# Shaping a nanobody against a Brevundimonas DUF6916 protein

The surface this nanobody covers brings together the target's N-terminal stretch, a short helix with the loop after it, and a more distant loop flanked by strands. The target is a DUF6916 domain-containing protein from an unclassified Brevundimonas, and the sequence may be just one domain of it.

Target sequence: MSVESPPMLLQAYHFTPFAGRQWLVDTQPKAITIQLDEVENLRGGMPGGRDPFVLIFSTPWDTLLVEGHYLMRPGQDAEAVSIHLIPTQTAPGPRRKYHAVFN

Starting nanobody (VHH): EVQLVESGGGLVQAGGFLRLSCELRGSTDDGGYMAWFRQAPGKEREFVAGMLFKPTYAEFVKGRFTISRDNAKSTVYLQMSSLKPEDTAIYFCARSVDGAVKKKAESLDYWGRGTQVTVSS

Computed backbone of the complex, before any changes:
């Protein structure tokens, strides 16, 4: 663990520039592509605290990520960030959906 | 049009401190990579600090400068302390829209006009 600075709280604005873009997920044996569909702000933000938000990702139907923590990057050379993805689709559809919740 | 407006430069004695500000204007999106570069007379612009998800610093400034961001004001800061005469330079704010961490000046999309920092002996 680096000791240069404390971990920074991620905010919705860190992700909004990359909404509608493809991200890379560092999976084995080969990285996969996932799309950031939306950055959704949630109600109930606390004064002085982080405003809660959800990232909504999707993959083609034939690609399935199980719930887990993944290193993800908004481009080949971009800094990676660890994101907890939770599958949310319960029935077949055009794409599989995943949420990452930041509260 | 996207504009970056630096402020906070000036004359300061060695060992002193300054806080530089860079306001992002004309963008509806406050995110993305933001960085500080500097250019001393007769030298090329060199990376000082940058921030996408976390701060990154050039080796020469580690421990003395801190980059931070105030999203409500669309502003990024460079807090400079323990200033040395060799920190004398024009300091430029820069932005990239493609999300990659950029330490080379030719890789940045938008530039401010710079703010002069002069550190006297």
């Amino acid at each position: 663990m680096s000791v240069e600075s404390p971990p920074m709280l991620l905010q919705a604005y860190h992700f909004t520039p990359f909404a509608g873009r493809q991200w890379l997920v560092d999976t084995q044996p080969k990285a996969i592509t996932i799309q950031l569909d939306e950055v959704e702000n949630l109600r109930g933000g606390m004064p002085g605290g982080r405003d809660p938000f959800v990232l909504i990702f999707s993959t083609p139907w034939d690609t399935l990520l199980v719930e887990g923590h993944y290193l993800m990057r908004p481009g080949q050379d971009a800094e990676a960030v660890s994101i907890h993805l939770i599958p949310t689709q319960t029935a077949p559809g055009p794409r599989r959906k995943y949420h990452a919740v930041f509260n | 049009e996207v504009q970056l407006v630096e402020s906070g430069g000036g004359l300061v004695q060695a060992g002193g401190f300054l806080r530089l500000s860079c306001e992002l204007r004309g963008s509806t999106d406050d995110g993305g990579y933001m960085a500080w570069f500097r250019q001393a007379p007769g030298k090329e612009r060199e990376f000082v600090a940058g921030m996408l998800f976390k701060p990154t610093y050039a080796e020469f400034v580690k421990g003395r400068f801190t980059i931070s961001r105030d999203n409500a004001k669309s502003t990024v800061y460079l807090q400079m302390s323990s200033l040395k005469p060799e920190d004398t330079a024009i300091y430029f704010c820069a932005r990239s829209v493609d999300g990659a961490v950029k330490k080379k000046a030719e890789s940045l999309d938008y530039w401010g006009r710079g703010t002069q920092v002069t550190v006297s002996s």

All structures and binding outcomes here come from computation, and none has been measured. Residues are numbered sequentially along each chain, without an antibody numbering scheme. Each candidate is built on the current lead, initially the starting nanobody, and compared with it. Changes are always in the binder.

## Candidate 1: G99H

Problem. G99, in CDR3, only grazes the target's F18 and A78. Is G99H predicted to be an upgrade or a downgrade for binding?

Solution. A downgrade. The model cannot place this candidate with confidence. Glycine takes little room and permits unusual backbone angles, so histidine may crowd or reshape the loop.

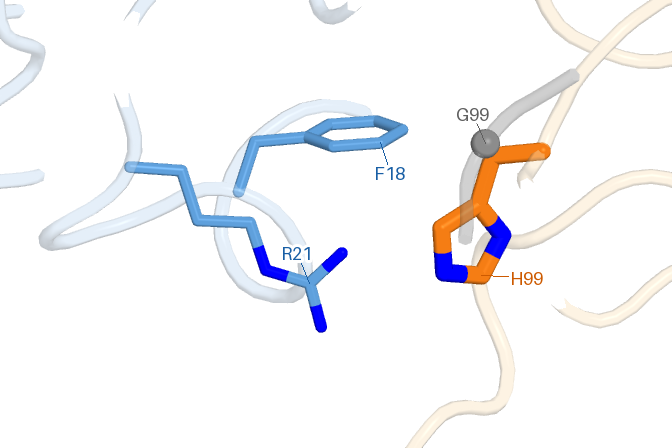
G99H near F18 and R21, with the old side chain gray, the new one orange and target residues blue. The close-ups each come from a single predicted structure, whose polar contacts are dashed; the discussion ignores those that don't recur across predictions.

## Candidate 2: K54R+A100S

Problem. K54, in CDR2, rests against the target's E79, and A100, in CDR3, against its D77. Should K54R+A100S be expected to gain binding?

Solution. No, predicted binding is neutral, and neither change is kept. R54 forms a salt bridge with target E79 and reaches P7, while S100 trades D77 for faint contact with F18 and A78. A gain and a loss may cancel, or both may matter little.

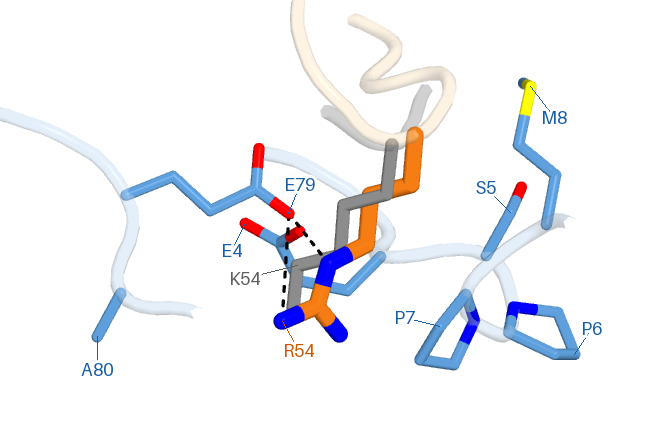
K54R among target E4, P7, M8 and E79.

## Candidate 3: L52F+V97T

Problem. L52, in CDR2, lies against the target's F18, and the backbone of V97, in CDR3, hydrogen-bonds to its R21. Categorise the prediction for L52F+V97T: affinity-enhancing, affinity-reducing or affinity-neutral.

Solution. Affinity-reducing. No reliable binding arrangement emerges. Phenylalanine adds bulk and threonine adds polarity, but this pair cannot show which is responsible.

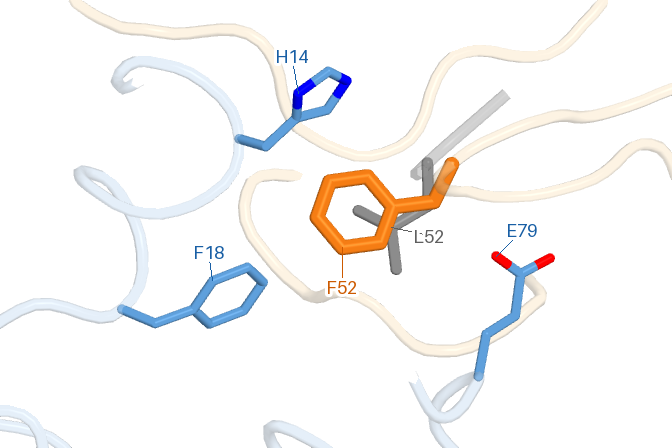
L52F beside target H14, F18 and E79.

## Candidate 4: D98Q

Problem. D98, in CDR3, just brushes the target's F18 and R21. Is D98Q expected to improve binding, or to be a liability?

Solution. A liability, with no dependable model of the complex. Aspartate's charge may complement target R21, or its short side chain may help shape the loop, but such faint contacts settle neither idea.

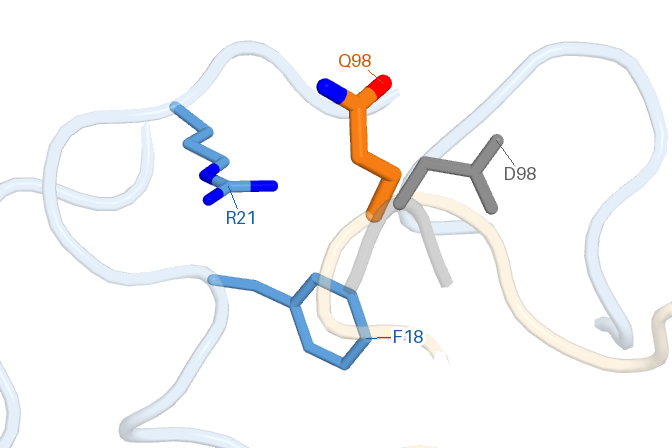
D98Q near target F18 and R21.

## Candidate 5: F53L

Problem. F53, in CDR2, nestles among the target's L10, H14, P74, E79 and V81. In your view, would F53L make the modelled binder stick better?

Solution. No, predicted binding worsens and the binder's placement becomes uncertain. Leucine is still hydrophobic, but probably cannot fill this largely nonpolar pocket as a broad, flat ring does.

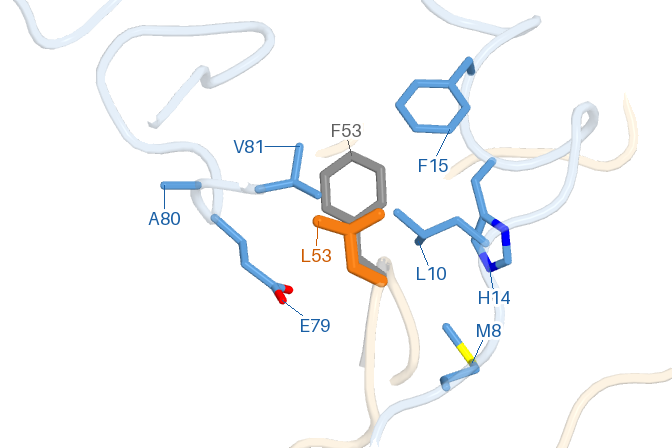
F53L laid onto the earlier design's pose, among target L10, H14, E79 and V81.

## Candidate 6: L52F+D98E

Problem. Binder L52 sits against target F18, while binder D98 skims F18 and R21. For predicted binding, is L52F+D98E an upgrade or a downgrade?

Solution. A downgrade, again without a trustworthy pose. Both side chains grow, and keeping the negative charge at 98 is not enough to protect the pair. L52F has now appeared in two losing candidates, making it a suspect.

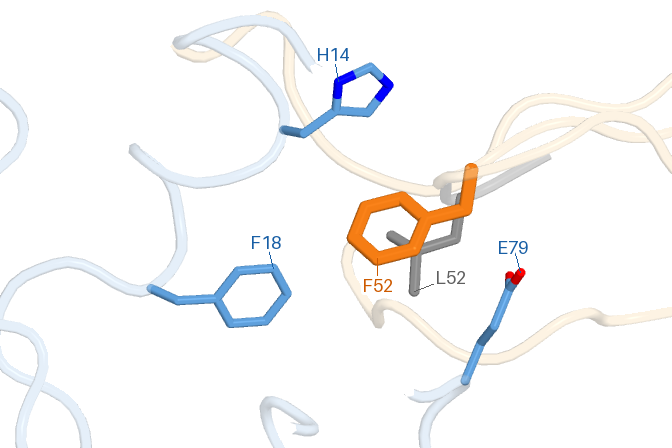
L52F with target H14, F18 and E79.

## Candidate 7: L52I+F53L

Problem. Binder L52 meets target F18, and its neighbor F53 occupies the pocket around target L10, P74 and V81. Should L52I+F53L count as a predicted gain-of-binding variant?

Solution. No, it is predicted to lose binding, and its docking is unresolved. F53L does as much alone, so little can be learned about isoleucine except that it provides no rescue.

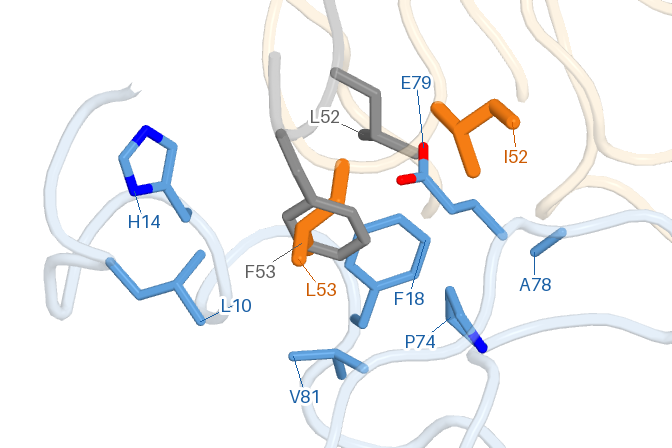
L52I and F53L amid target L10, H14, F18, P74 and V81.

## Candidate 8: P55L

Problem. P55, in CDR2, makes no lasting contact with the target. Is P55L computed to be affinity-enhancing, affinity-reducing or affinity-neutral?

Solution. Affinity-enhancing, and this candidate becomes the current lead. L55 leans on target P6 and M8, and its backbone hydrogen-bonds to S5. Binder F53 also gains contact with target F18, and binder V101 with E79. Replacing proline frees a backbone NH and relaxes the chain, which probably lets leucine engage the nonpolar N-terminal patch.

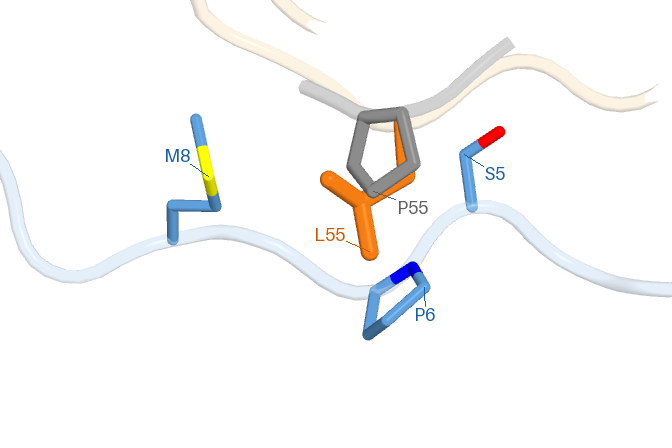
P55L beside target S5, P6 and M8.

## Candidate 9: V101T

Problem. V101, in CDR3, now rests on the target's E79. In the model, does V101T improve binding, or is it a liability?

Solution. Neither; it is neutral and is set aside. T101 keeps the E79 contact and adds a backbone-to-backbone hydrogen bond with target D77, but binder A100 lets go of D77. Threonine resembles valine in shape, and the exchange seems roughly even.

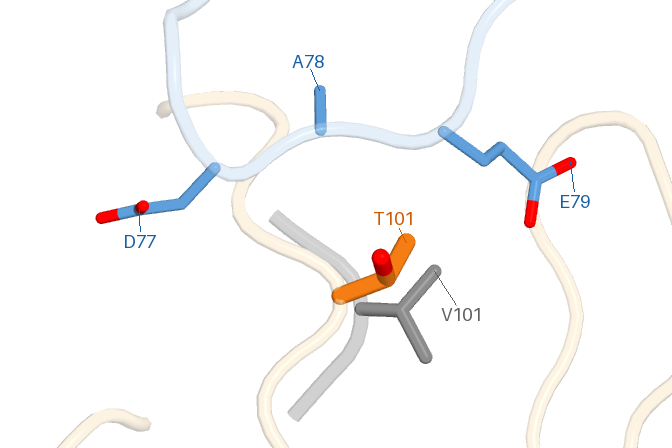
V101T against target D77, A78 and E79.

## Candidate 10: V97G+A100S

Problem. Binder V97 holds target R21 through a backbone hydrogen bond, and binder A100 touches target D77. Would you expect V97G+A100S to stick better?

Solution. No, predicted binding is worse. G97 has no persistent contact, the R21 bond passes to binder D98's backbone, and S100 only skims target F18. Glycine's flexibility may let CDR3 slip, though either change could contribute.

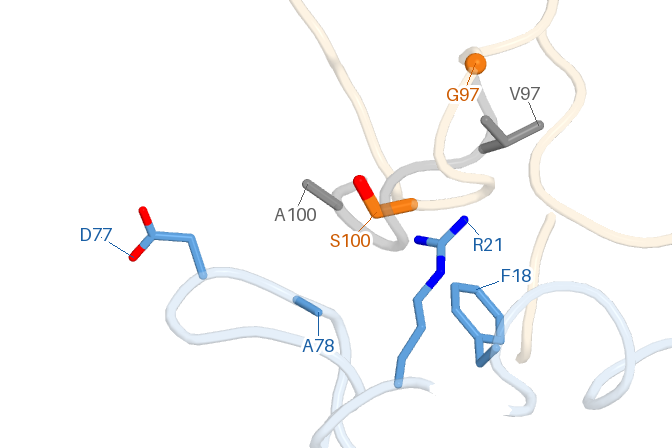
V97G and A100S near target F18, R21, D77 and A78.

## Candidate 11: D29L+L55Q

Problem. D29, in CDR1, hydrogen-bonds to target T16 and touches P17. Binder L55 covers target P6 and M8, its backbone bonded to S5. Is D29L+L55Q a predicted upgrade or downgrade?

Solution. A large downgrade, with no credible pose. Leucine's side chain cannot hydrogen-bond to T16, and glutamine brings a polar group to a nonpolar patch. Both mismatches are plausible, and their shares are unknown.

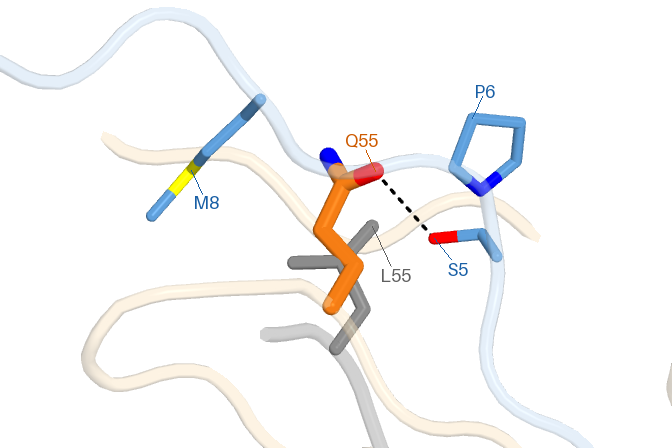
L55Q beside target S5, P6 and M8.

## Candidate 12: A100S

Problem. Binder A100 lies against target D77. Taken alone, is A100S predicted to gain binding?

Solution. No, modelled binding is neutral, so alanine stays. S100 has only glancing contact with target D77 and A78, suggesting that a small side chain here contributes little. This points to V97G as the likelier cause of candidate 10's loss.

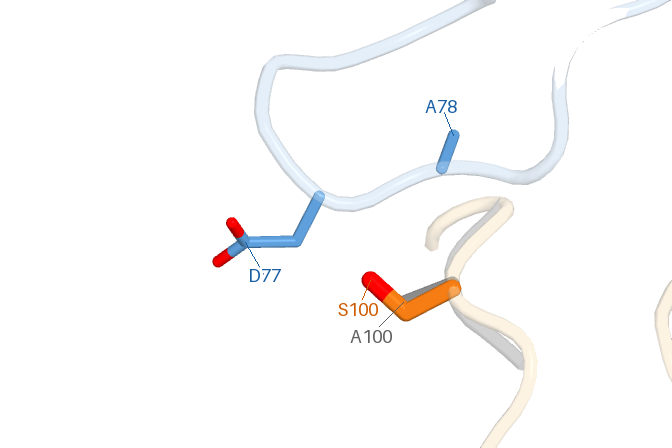
A100S near target D77 and A78.

## Candidate 13: K54S

Problem. In the current lead, binder K54 lies along target E79 and bonds to it through the backbone. Categorise the expected effect of K54S: affinity-enhancing, affinity-reducing or affinity-neutral.

Solution. Affinity-reducing. S54 keeps the backbone bond and adds a side-chain hydrogen bond to E79, while binder F53 reaches target W23. These gains apparently cannot replace a long, positive side chain lying against the glutamate.

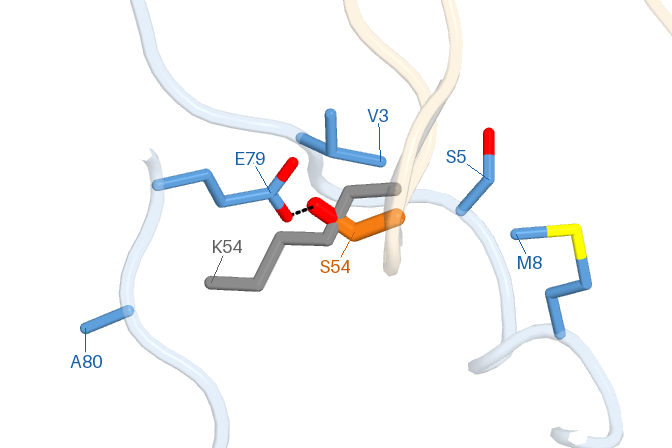
K54S with target S5, M8 and E79.

## Candidate 14: V101P

Problem. Binder V101 leans on target E79. Does V101P improve predicted binding, or is it a liability?

Solution. It is a liability. P101 touches target A78 as well as E79, so the contacts do not explain the loss. Unlike valine and threonine, proline lacks a backbone NH and locks the chain, which may strain CDR3.

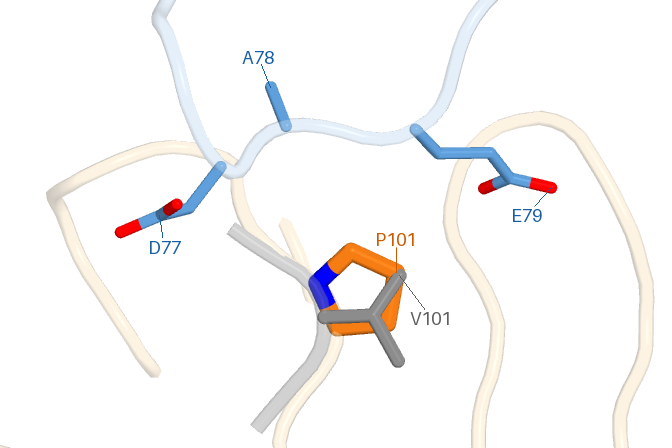
V101P against target D77, A78 and E79.

## Candidate 15: L52K+G99M

Problem. Binder L52 contacts target F18, while binder G99 hovers by target F18, P74, A78 and E79. Do you expect L52K+G99M to make the binder stick better?

Solution. No, predicted binding is far worse, and the model finds no convincing fit. Lysine puts a charge beside an aromatic patch, and methionine, like histidine earlier, may be too large for position 99. The pair does not separate these effects.

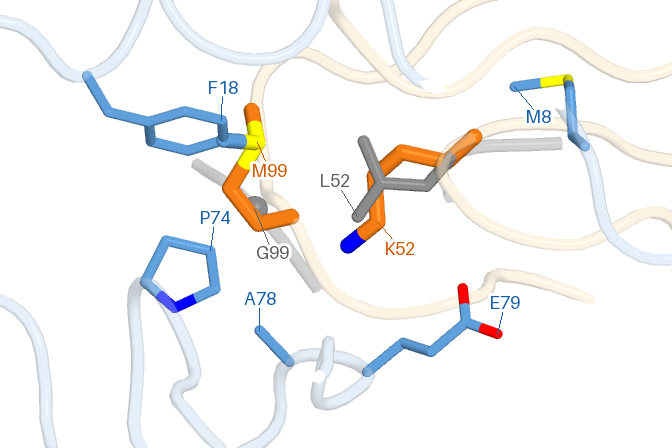
L52K and G99M among target F18, P74, A78 and E79.

## Candidate 16: K54R+V101T

Problem. Binder K54 and V101 both press on target E79, K54 with a backbone hydrogen bond too. Is K54R+V101T a computed upgrade or downgrade for binding?

Solution. An upgrade, and both changes enter the current lead. R54 keeps its hold on E79 and extends to target E4 and P7. T101 bonds backbone to backbone with target D77, and its hydroxyl reaches the backbone of D77 and E79.

Elsewhere, binder F53 gains a backbone bond with target M8, T56 meets target E4, and K102 meets target D77, while the F53–F18 and A100–D77 contacts disappear. V101T was neutral alone, as was K54R alongside A100S in the starting design, so the benefit may depend on combining them around this acidic loop.

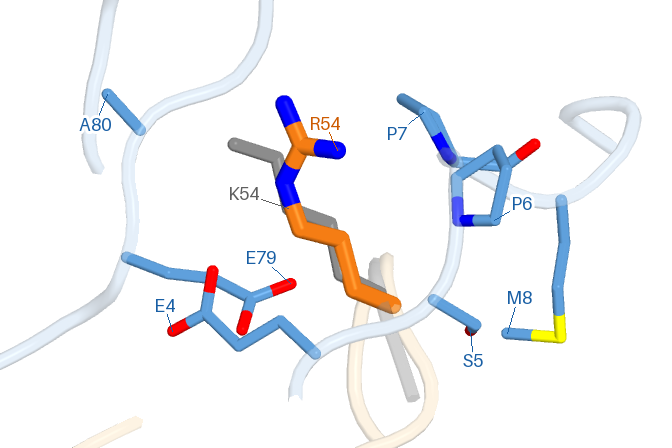
K54R among target E4, P7, M8 and E79.

## Candidate 17: V97D

Problem. Binder V97 engages target R21 through its backbone. Should V97D be considered a predicted gain-of-binding variant?

Solution. Yes, it gains binding in the model and becomes the current lead. D97 keeps the same bond, while binder T56 leaves target E4 and T101's hydroxyl loses its bond to D77. The contacts do not account for the gain. Attraction to the positive R21 is conceivable, but no salt bridge appears.

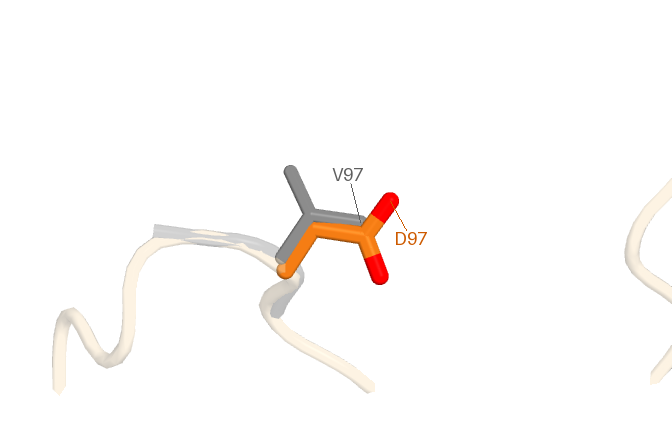
V97D, with no target residue close enough to be drawn.

## Candidate 18: Y57W+A100Y

Problem. Y57, in CDR2, pairs its backbone with that of target V3, and binder A100 grazes target D77 and A78. Is Y57W+A100Y predicted to be affinity-enhancing, affinity-reducing or affinity-neutral?

Solution. Strongly affinity-reducing, leaving the binder's position in doubt. Tyrosine may overcrowd a spot that accepts alanine or serine, and tryptophan may disturb the backbone pairing. Either or both could be responsible.

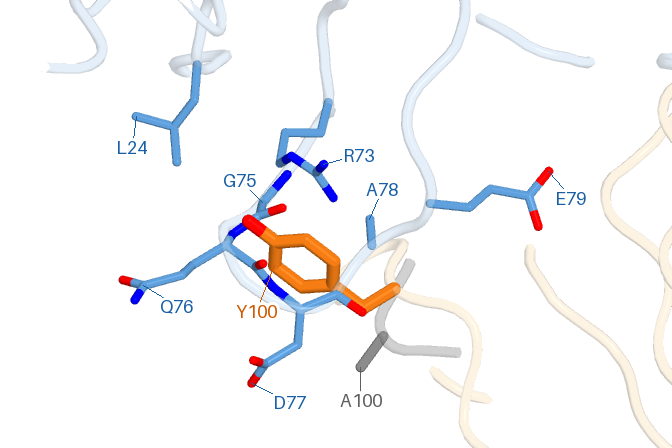
A100Y laid onto the earlier design's pose, near target R73, Q76, D77 and A78.

## Candidate 19: L52F

Problem. Binder L52 now touches target F18 and E79. By itself, is L52F expected to improve binding, or to be a liability?

Solution. A liability. F52 contacts target F18 and P74 and makes a backbone hydrogen bond to H14, and binder R54 gains a salt bridge with E79. However, binder T101 loses its backbone bond with target D77. The larger ring may nudge CDR3 away, which would fit the earlier losses involving L52F.

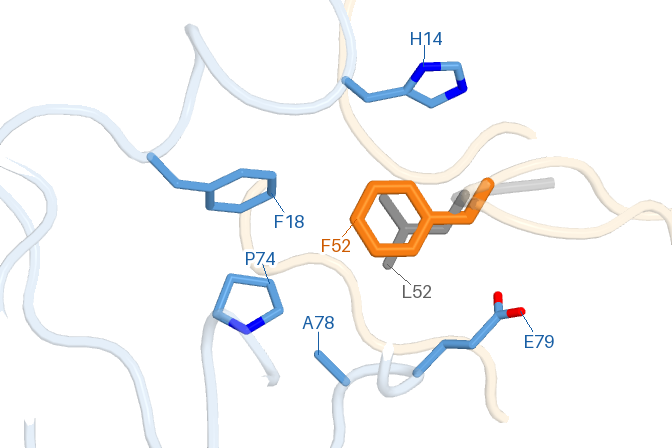
L52F among target H14, F18, P74, A78 and E79.

## The final design

The best design is candidate 17, which carries K54R+P55L+V97D+V101T. It is predicted to bind far better than the starting nanobody, with moderate confidence in the modelled interface.

Final sequence: EVQLVESGGGLVQAGGFLRLSCELRGSTDDGGYMAWFRQAPGKEREFVAGMLFRLTYAEFVKGRFTISRDNAKSTVYLQMSSLKPEDTAIYFCARSDDGATKKKAESLDYWGRGTQVTVSS

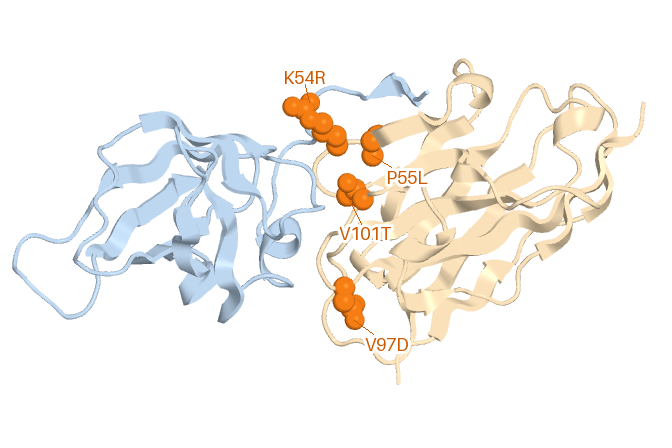
The final complex, with the target pale blue, the binder pale orange and side chains that differ from the start as orange spheres.

## What this target wants from a binder

The predictions favor an interface centered on CDR2. Binder position 53 prefers an aromatic ring in the pocket lined by target L10, H14, F15, W23, P74 and V81. Leucine suits position 52, against target F18, and position 55, against M8. A long, positive side chain suits 54, beside target E79. Backbone pairing of binder F53, L55, Y57 and E59 with target M8, S5, V3 and M1 secures the N-terminal stretch.

In CDR3, the models favor aspartate at 97 and 98, glycine at 99, a small residue at 100, and threonine at 101 when paired with R54. Binder K102 forms a salt bridge with target D77, and K103 hydrogen-bonds to S2. Binder D29 at target T16, and framework R69 and N71 on target Y13, persist from the start, though none was tested alone.

The predictions argue against shrinking 53 or 54, enlarging 52 or 99, and placing proline at 55 or 101. Glycine at 97 and bulk at 100 are suspect on the evidence of paired changes. Extra contacts alone are a poor guide, since several candidates gain them and still lose predicted binding.